# Substitutions in a minibinder against a Bdellovibrionales nucleotidyltransferase

The surface covered on this Bdellovibrionales nucleotidyltransferase has three parts: a loop rich in nonpolar side chains, a helical stretch mixing charged and aromatic residues, and a second loop displaying phenylalanine and proline. A 65-residue minibinder lays two helices across it.

Target sequence: MLLYQLVDKFQYEKIPFTLVGGYALALHGIVRATMDVDFVLNLKLEDYQKAETALASLGLQPRIPVRAQDIIQFRKEYIEERNLIAWSFVDFKDPSRQVDILITKNLKDLDVVKISVAGRRIPVASLKELLKMKLESNRPQDQIDILRIKEVLNEKK

Starting binder sequence: NDGLTPDEREFLYLKDRFESRRAYYYDALYNPKSKEDRRRLMEELFKEFGEFWEEWDEFFRRLAQ

Structure prediction before any mutation:
């Protein structure tokens, strides 16, 4: 499973990260079909370079030929002028293997929890952080997620 | 006859094109001639790879039929 390969690789290489997006929702108990793994890193060249190298070792290449240095140096231009939200990676031998590093967020600003699954403690953005992200994107499919997250956040023990 | 099916040949063509064009843009963006040249290269890169991924998606959609 690609998620566990990525978590193990990033933790072995000591790359700070958190899981966001559909897999993060699933680990909070809000199950949706998803193929993409979505991470947020610190907005630091060193962390982006380590991630680039780690992903390459797993056969994952950038969809757009920009390097970690380009992302960090020209981030504002990419977001504002090209509407780039994620630095995306794919495996040419297996198109189902897709990974996004969100460039619009900084790990240090996110509330992160640890979730135990498959013998791993995975850093995952809190439900409150995931709700904020869904409200920002507000696509039709996000409306279902928003309702489910609010339900879970409002539940009493 | 190289022992490859037409689909395998098309896949290798797409993969080789991606790698070649990626190498071109990595080299060109490493030392652009000017700020204007870097911005032009970026516009071309986003357009070219946008079109490439449309072609890639079409190829795999056809294989799924």
């Amino acid at each position: 499973m690609l998620l566990y390969q990525l978590v193990d690789k990033f933790q072995y290489e000591k790359i700070p990260f958190t899981l966001v997006g559909g897999y993060a929702l699933a680990l909070h108990g809000i199950v949706r079909a998803t193929m993409d793994v979505d991470f947020v890193l610190n907005l630091k060249l060193e962390d982006y370079q380590k991630a680039e190298t780690a992903l390459a070792s797993l056969g994952l290449q950038p969809r757009i030929p920009v390097r970690a240095q380009d992302i960090i140096q020209f981030r504002k231009e990419y977001i504002e002028e090209r509407n780039l939200i994620a630095w995306s990676f794919v495996d040419f031998k297996d198109p189902s293997r897709q990974v996004d590093i969100l460039i619009t967020k900084n790990l240090k600003d996110l509330d992160v929890v640890k979730i135990s699954v498959a013998g791993r403690r995975i850093p995952v953005a809190s439900l409150k952080e995931l709700l904020k992200m869904k409200l920002e994107s507000n696509r039709p499919q996000d409306q279902i997620d928003i309702l489910r997250i609010k339900e879970v956040l409002n539940e009493k023990k | 006859n190289d022992g490859l099916t037409p689909d395998e040949r098309e896949f290798l063509y797409l993969k080789d094109r991606f790698e070649s064009r990626r190498a071109y843009y990595y080299d060109a963006l490493y030392n652009p001639k000017s700020k204007e040249d870097r911005r032009r290269l970026m516009e071309e890169l986003f357009k070219e790879f946008g079109e490439f991924w449309e072609e890639w998606d079409e190829f795999f959609r056809r294989l799924a039929q």

All structures, and whether each change helps or harms binding, come from computation and have not been checked by experiment. Each round alters the working design, meaning the best so far, and is judged against it.

## Round 1: arginine in place of Tyr26

Arginine at position 26 makes a poorer predicted binder. On the binder's first helix, Tyr26 lies against the target's Pro65, Val66 and Arg67, whereas arginine only grazes Pro65 and Arg67. A broad ring probably covers this loop better than a flexible, charged chain. Tyrosine stays.

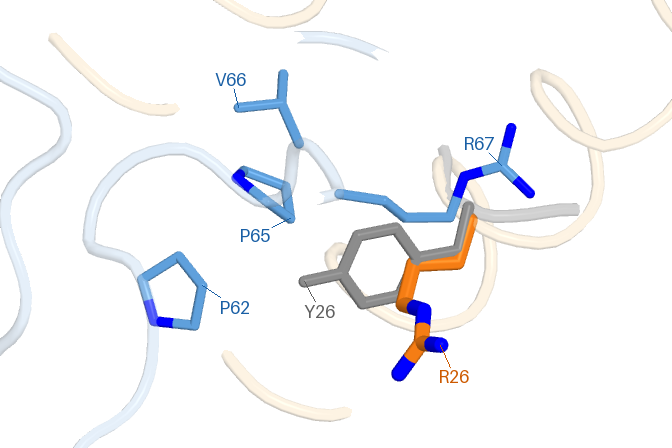
Arginine (new side chain, orange) in place of Tyr26 (old, gray), with target residues Pro62, Pro65, Val66 and Arg67 in blue. In every panel, a dashed line is a polar contact in that particular model; some don't hold up in repeat predictions, and the text doesn't count them.

## Round 2: leucine in place of Tyr25

Leucine at position 25 is predicted to be severely damaging and is dropped. Tyr25, on the first helix, only brushes the target's Pro65, yet the variant cannot be placed reliably on the target. So light a contact does not explain so large a loss.

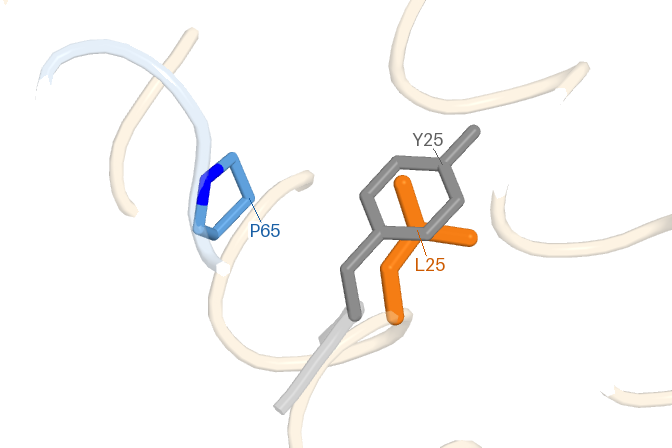
Leucine in place of Tyr25, overlaid on the earlier design's pose beside target Pro65.

## Round 3: leucine in place of Arg22, isoleucine in place of Phe49

Together these substitutions give a much poorer predicted binder. The binder's Arg22 hydrogen-bonds to target Gln61 and touches Pro65, while Phe49, on the second helix, rests on target Ile64 and Pro65. The variant has no dependable modelled position, and neither change can be blamed alone. Both are discarded.

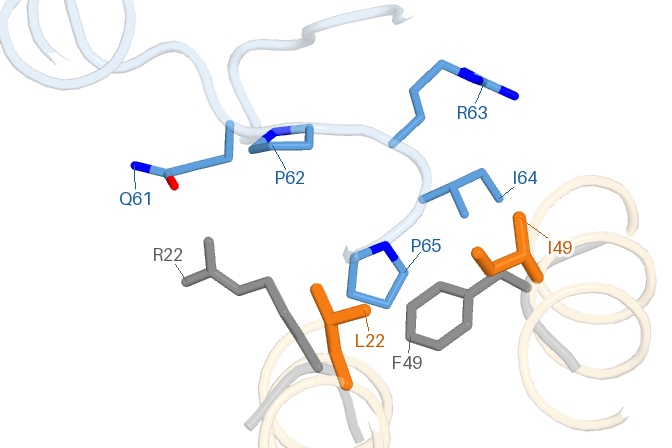
Leucine in place of Arg22 and isoleucine in place of Phe49, overlaid on the earlier pose with target Gln61 through Pro65.

## Round 4: glutamine in place of Glu43, tryptophan in place of Phe49

This pair is predicted to be highly damaging and is not kept. Glutamine removes the charge behind Glu43's salt bridge to target Arg82, and tryptophan may be too bulky for Phe49's place against target Ile64 and Pro65. Either could contribute, and the variant's placement is too uncertain to show new contacts.

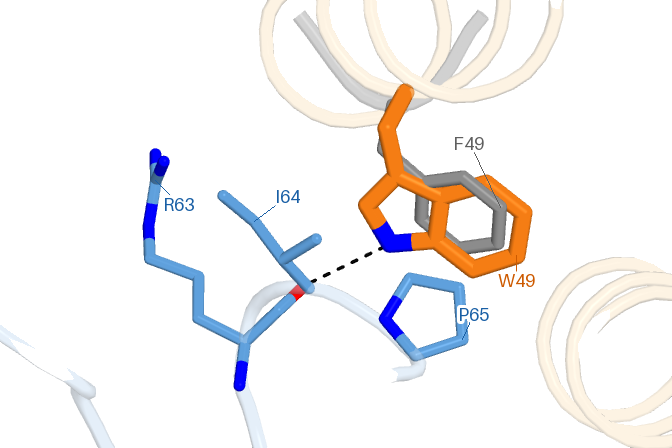
Tryptophan in place of Phe49, with target Arg63, Ile64 and Pro65.

## Round 5: aspartate in place of Trp53

With aspartate at position 53, the design is a far poorer predicted binder. Trp53, on the second helix, hydrogen-bonds to the backbone of target Arg63 and nestles against Arg63, Val90 and Phe92. Aspartate offers neither the large ring nor its hydrogen-bond donor, which may be why no convincing complex emerges. Tryptophan remains.

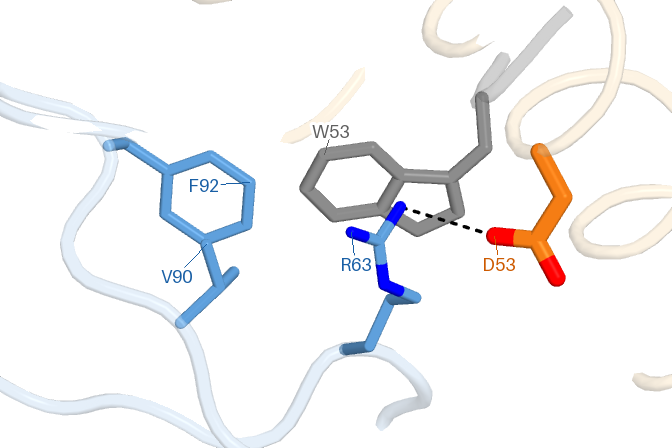
Aspartate in place of Trp53, with target Arg63, Val90 and Phe92.

## Round 6: lysine in place of Tyr26, methionine in place of Leu45

The two changes are predicted to be damaging and are set aside. Methionine keeps the leucine's contacts with target Ile64 and Pro65 and adds Val66, but lysine retains only Pro65 among the tyrosine's partners. Elsewhere, binder Met42 gains target Glu77 and Arg82, and binder Phe11 loses target Phe92. Losing the tyrosine ring is a plausible cost, though the effects are not separated.

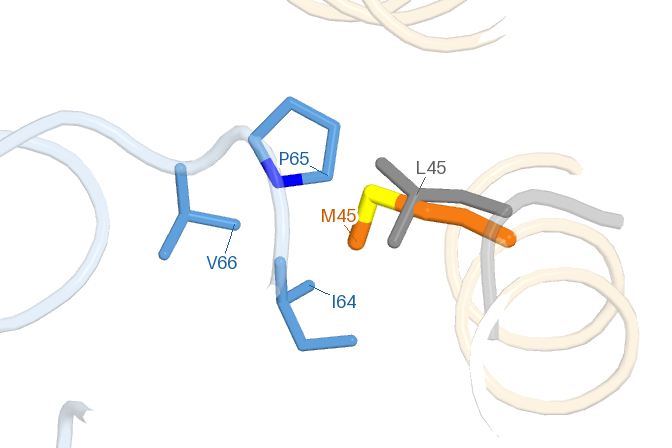
Methionine in place of Leu45, with target Ile64, Pro65 and Val66.

## Round 7: glutamine in place of Trp53

Glutamine at position 53 yields a much poorer predicted binder and is rejected. No trustworthy bound arrangement is found. Since neutral glutamine fails as aspartate does, the likely problem is losing the ring that spans the target's Arg63, Val90 and Phe92.

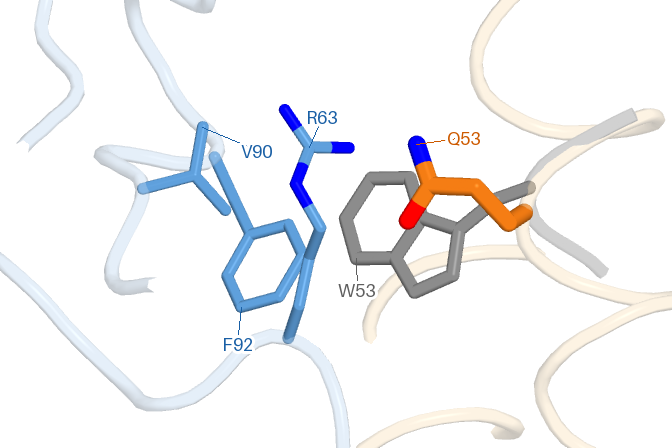
Glutamine in place of Trp53, with target Arg63, Val90 and Phe92.

## Round 8: alanine in place of Tyr30, leucine in place of Phe49

This combination is predicted to be damaging, so the start remains the working design. Neither residue at position 30 touches the target consistently. Leucine at 49 holds target Ile64 but lets go of Pro65, and the binder's Lys15 and Phe52 lose target Phe92. The smaller side chain may seat the helices less well, although alanine could also contribute.

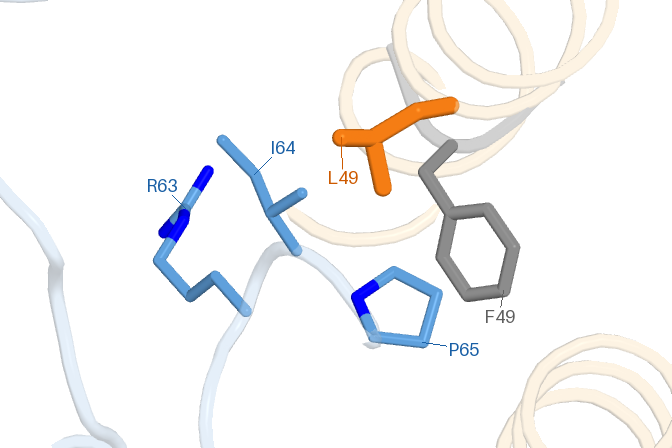
Leucine in place of Phe49, with target Arg63, Ile64 and Pro65.

## Round 9: leucine in place of Met42

Leucine at position 42 makes a better predicted binder and enters the working design. Like methionine, it reaches from the second helix to target Tyr78. The gains lie elsewhere: binder Phe46 meets Tyr78 too, binder Phe11 reaches target Lys93, and binder Trp56 hydrogen-bonds to the backbone of target Phe92. The less flexible leucine may settle the helix more snugly.

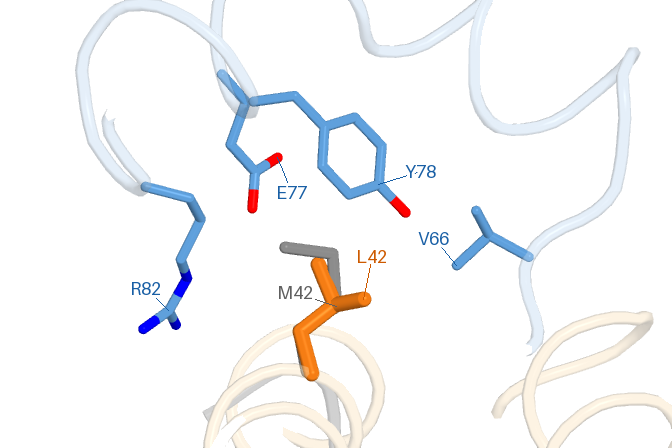
Leucine in place of Met42, with target Val66, Glu77, Tyr78 and Arg82.

## Round 10: serine in place of Arg22

Serine at position 22 is predicted to be advantageous and is carried forward. It gives up arginine's hydrogen bond and packing with target Gln61 but still touches Pro65. Binder Phe18 gains target Arg63, while binder Phe11 loses target Phe92 and Lys93, and the new Trp56 hydrogen bond disappears. These contacts do not readily explain the gain; removing a positive charge near an arginine-bearing target loop may help.

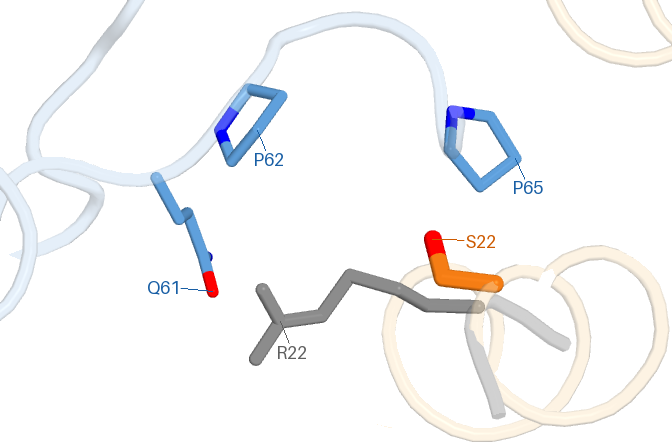
Serine in place of Arg22, with target Gln61, Pro62 and Pro65.

## Round 11: phenylalanine in place of Arg38

Phenylalanine at position 38 produces a far poorer predicted binder. In the working design, Arg38 on the second helix forms salt bridges with target Asp70 and Glu77 and leans on Phe74. Phenylalanine touches target Phe74 and Tyr78 but cannot pair with acids, and Glu77 switches from binder Arg39 to Lys35. Aromatic contact apparently cannot replace the charge, and arginine stays.

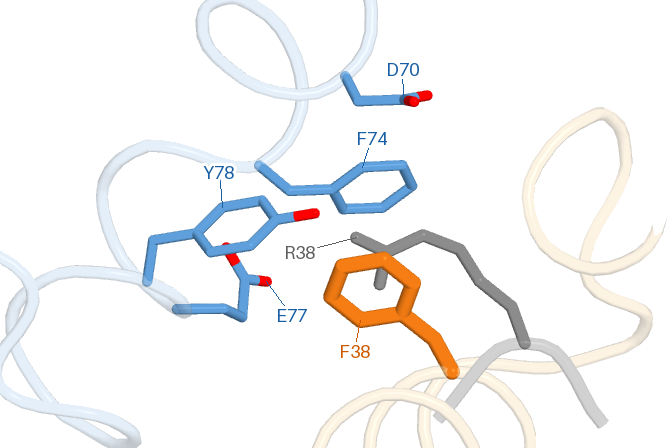
Phenylalanine in place of Arg38, with target Asp70, Phe74, Glu77 and Tyr78.

## Round 12: isoleucine in place of Lys15, tyrosine in place of Phe49

These substitutions are predicted to be damaging together, and neither is kept. Isoleucine, on the first helix, touches target Phe92 as lysine does. Tyrosine meets target Ile64 and Pro65, where Phe49 now meets only Pro65. However, binder Phe18 loses target Gln61 and binder Phe52 loses target Phe92. The mixed changes point to no clear cause.

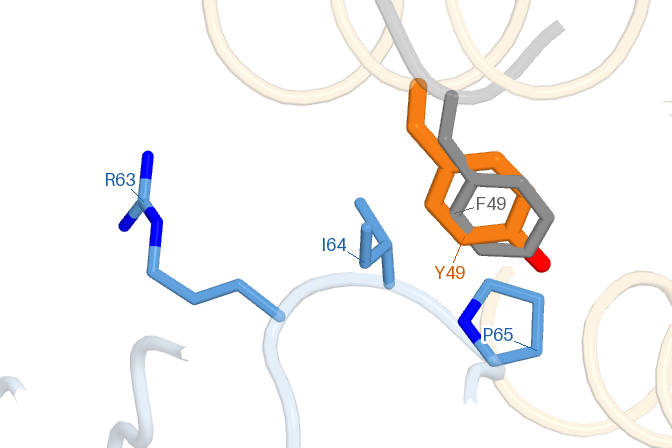
Tyrosine in place of Phe49, with target Arg63, Ile64 and Pro65.

## Round 13: histidine in place of Arg39, lysine in place of Phe49

The double variant is a much poorer predicted binder and is dropped. Its position on the target is unresolved. Mostly neutral histidine is unlikely to sustain Arg39's salt bridges from the second helix to target Glu77 and Glu81, and lysine puts a charge where Phe49 meets the target's nonpolar Pro65. Either change could be costly.

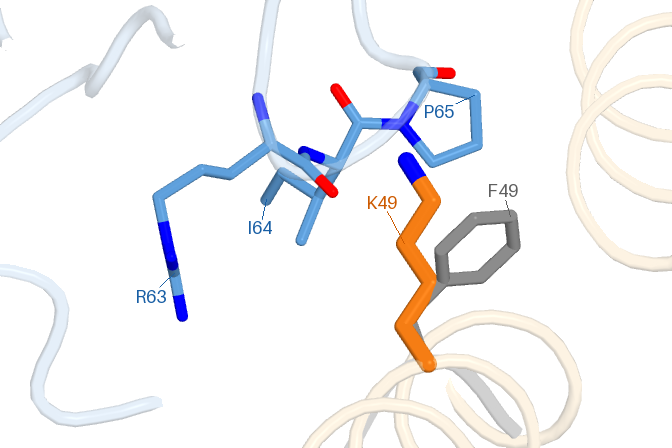
Lysine in place of Phe49, overlaid on the earlier pose with target Arg63, Ile64 and Pro65.

## Round 14: lysine in place of Tyr26

On its own, lysine at position 26 is predicted to be damaging. It reaches target Pro65 and Arg67 but misses Val66, and binder Arg38 loses its salt bridge to target Asp70. As with arginine, a slender charged chain seems an inadequate stand-in for the ring, so tyrosine is retained.

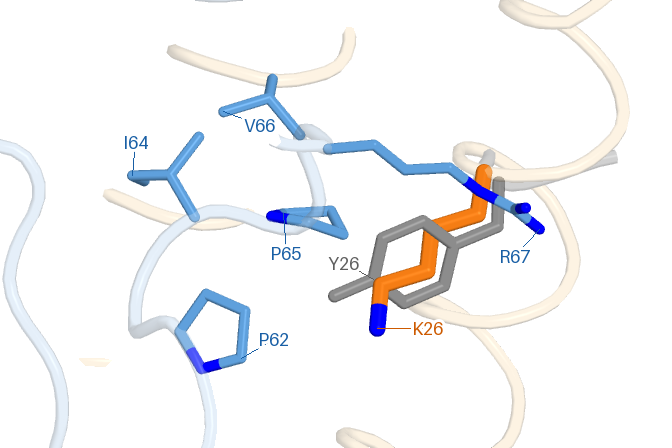
Lysine in place of Tyr26, with target Pro62 and Ile64 through Arg67.

## Round 15: glutamate in place of Tyr30, tyrosine in place of Trp56

This pair gives a better predicted binder, and both join the working design. Position 30 still makes no lasting target contact. Where Trp56 simply rests on target Phe92, tyrosine also hydrogen-bonds to its backbone and touches Pro95. Binder Phe11 regains target Phe92 and Lys93, while binder Phe18 leaves target Arg63. A closer fit to the second loop may be responsible, but neither substitution is tested alone.

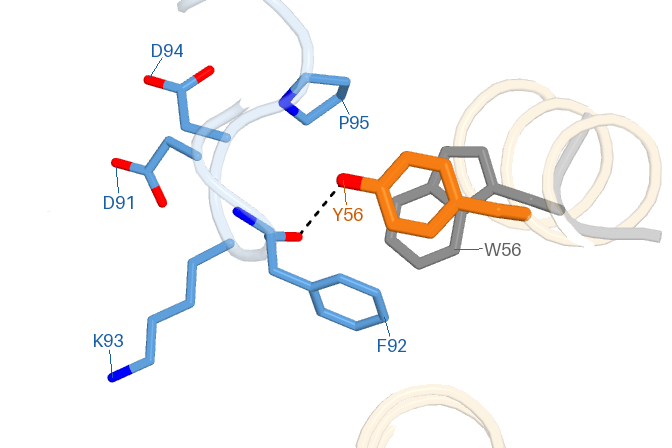
Tyrosine in place of Trp56, with target Asp91 through Pro95.

## Round 16: glutamate in place of Tyr26, glutamine in place of Trp53

Combined, these changes are predicted to be severely damaging and are discarded. Glutamate keeps target Pro65 and Arg67 but loses Val66. Glutamine hydrogen-bonds to target Arg63, yet lacks tryptophan's packing against Arg63, Val90 and Phe92. In keeping with earlier rounds, polar chains appear unable to replace these aromatic surfaces.

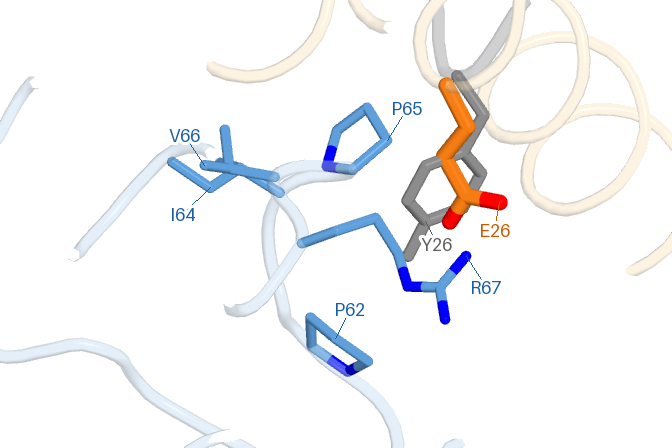
Glutamate in place of Tyr26, with target Pro62 and Ile64 through Arg67.

## Round 17: glutamate in place of Arg38

Glutamate at position 38 makes a far poorer predicted binder and is not adopted. Contact with target Phe74 survives, but the salt bridges to Asp70 and Glu77 vanish, and the new negative charge sits near Asp70. Alongside the phenylalanine result, this suggests that the site needs a positive charge.

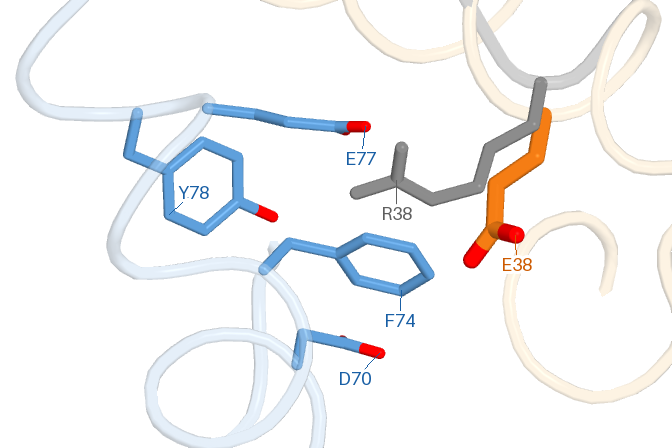
Glutamate in place of Arg38, with target Asp70, Phe74, Glu77 and Tyr78.

## The resulting design

The best design overall is that of round 15, a far better predicted binder than the start, with a confidently modelled interface. It carries serine in place of Arg22, glutamate in place of Tyr30, leucine in place of Met42 and tyrosine in place of Trp56.

Final binder sequence: NDGLTPDEREFLYLKDRFESRSAYYYDALENPKSKEDRRRLLEELFKEFGEFWEEYDEFFRRLAQ

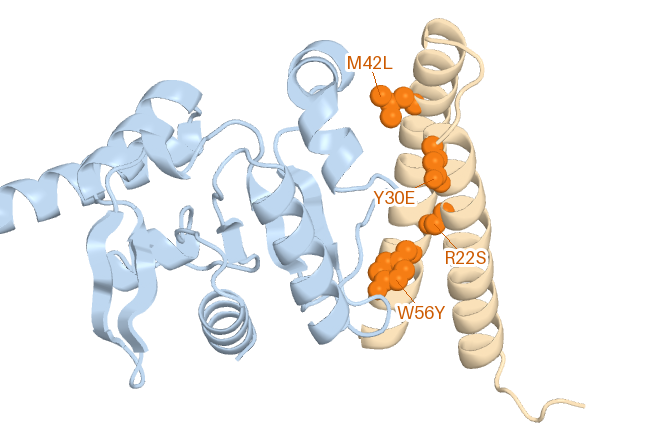
The whole final complex, with the target pale blue, the binder pale orange and side chains that differ from the start as orange spheres.

## What this target wants from a binder

The predictions favor aromatic side chains over the target's loops. The binder's Tyr25, Tyr26 and Phe49 gather around target Pro65, while its Trp53 spans target Arg63, Val90 and Phe92 and supplies a hydrogen bond to the backbone. Tyrosine at binder position 56, facing target Phe92 and Pro95, is favored in combination with glutamate at 30.

Over the helical stretch, they favor positive charge beside compact nonpolar packing. Binder Arg38 pairs with target Asp70 and Glu77, and binder Leu42 and Phe46 cover target Tyr78. Binder Arg39 pairs with target Glu77 and Glu81, though its value is not isolated. At binder position 22, small serine is preferred to arginine.

The changes predicted to be worth avoiding are charged or small polar replacements at 26 and 53, leucine at 25, and loss or reversal of the charge at 38. Every variant replacing Phe49 also fares worse, always alongside another substitution, so keeping phenylalanine there is the cautious choice.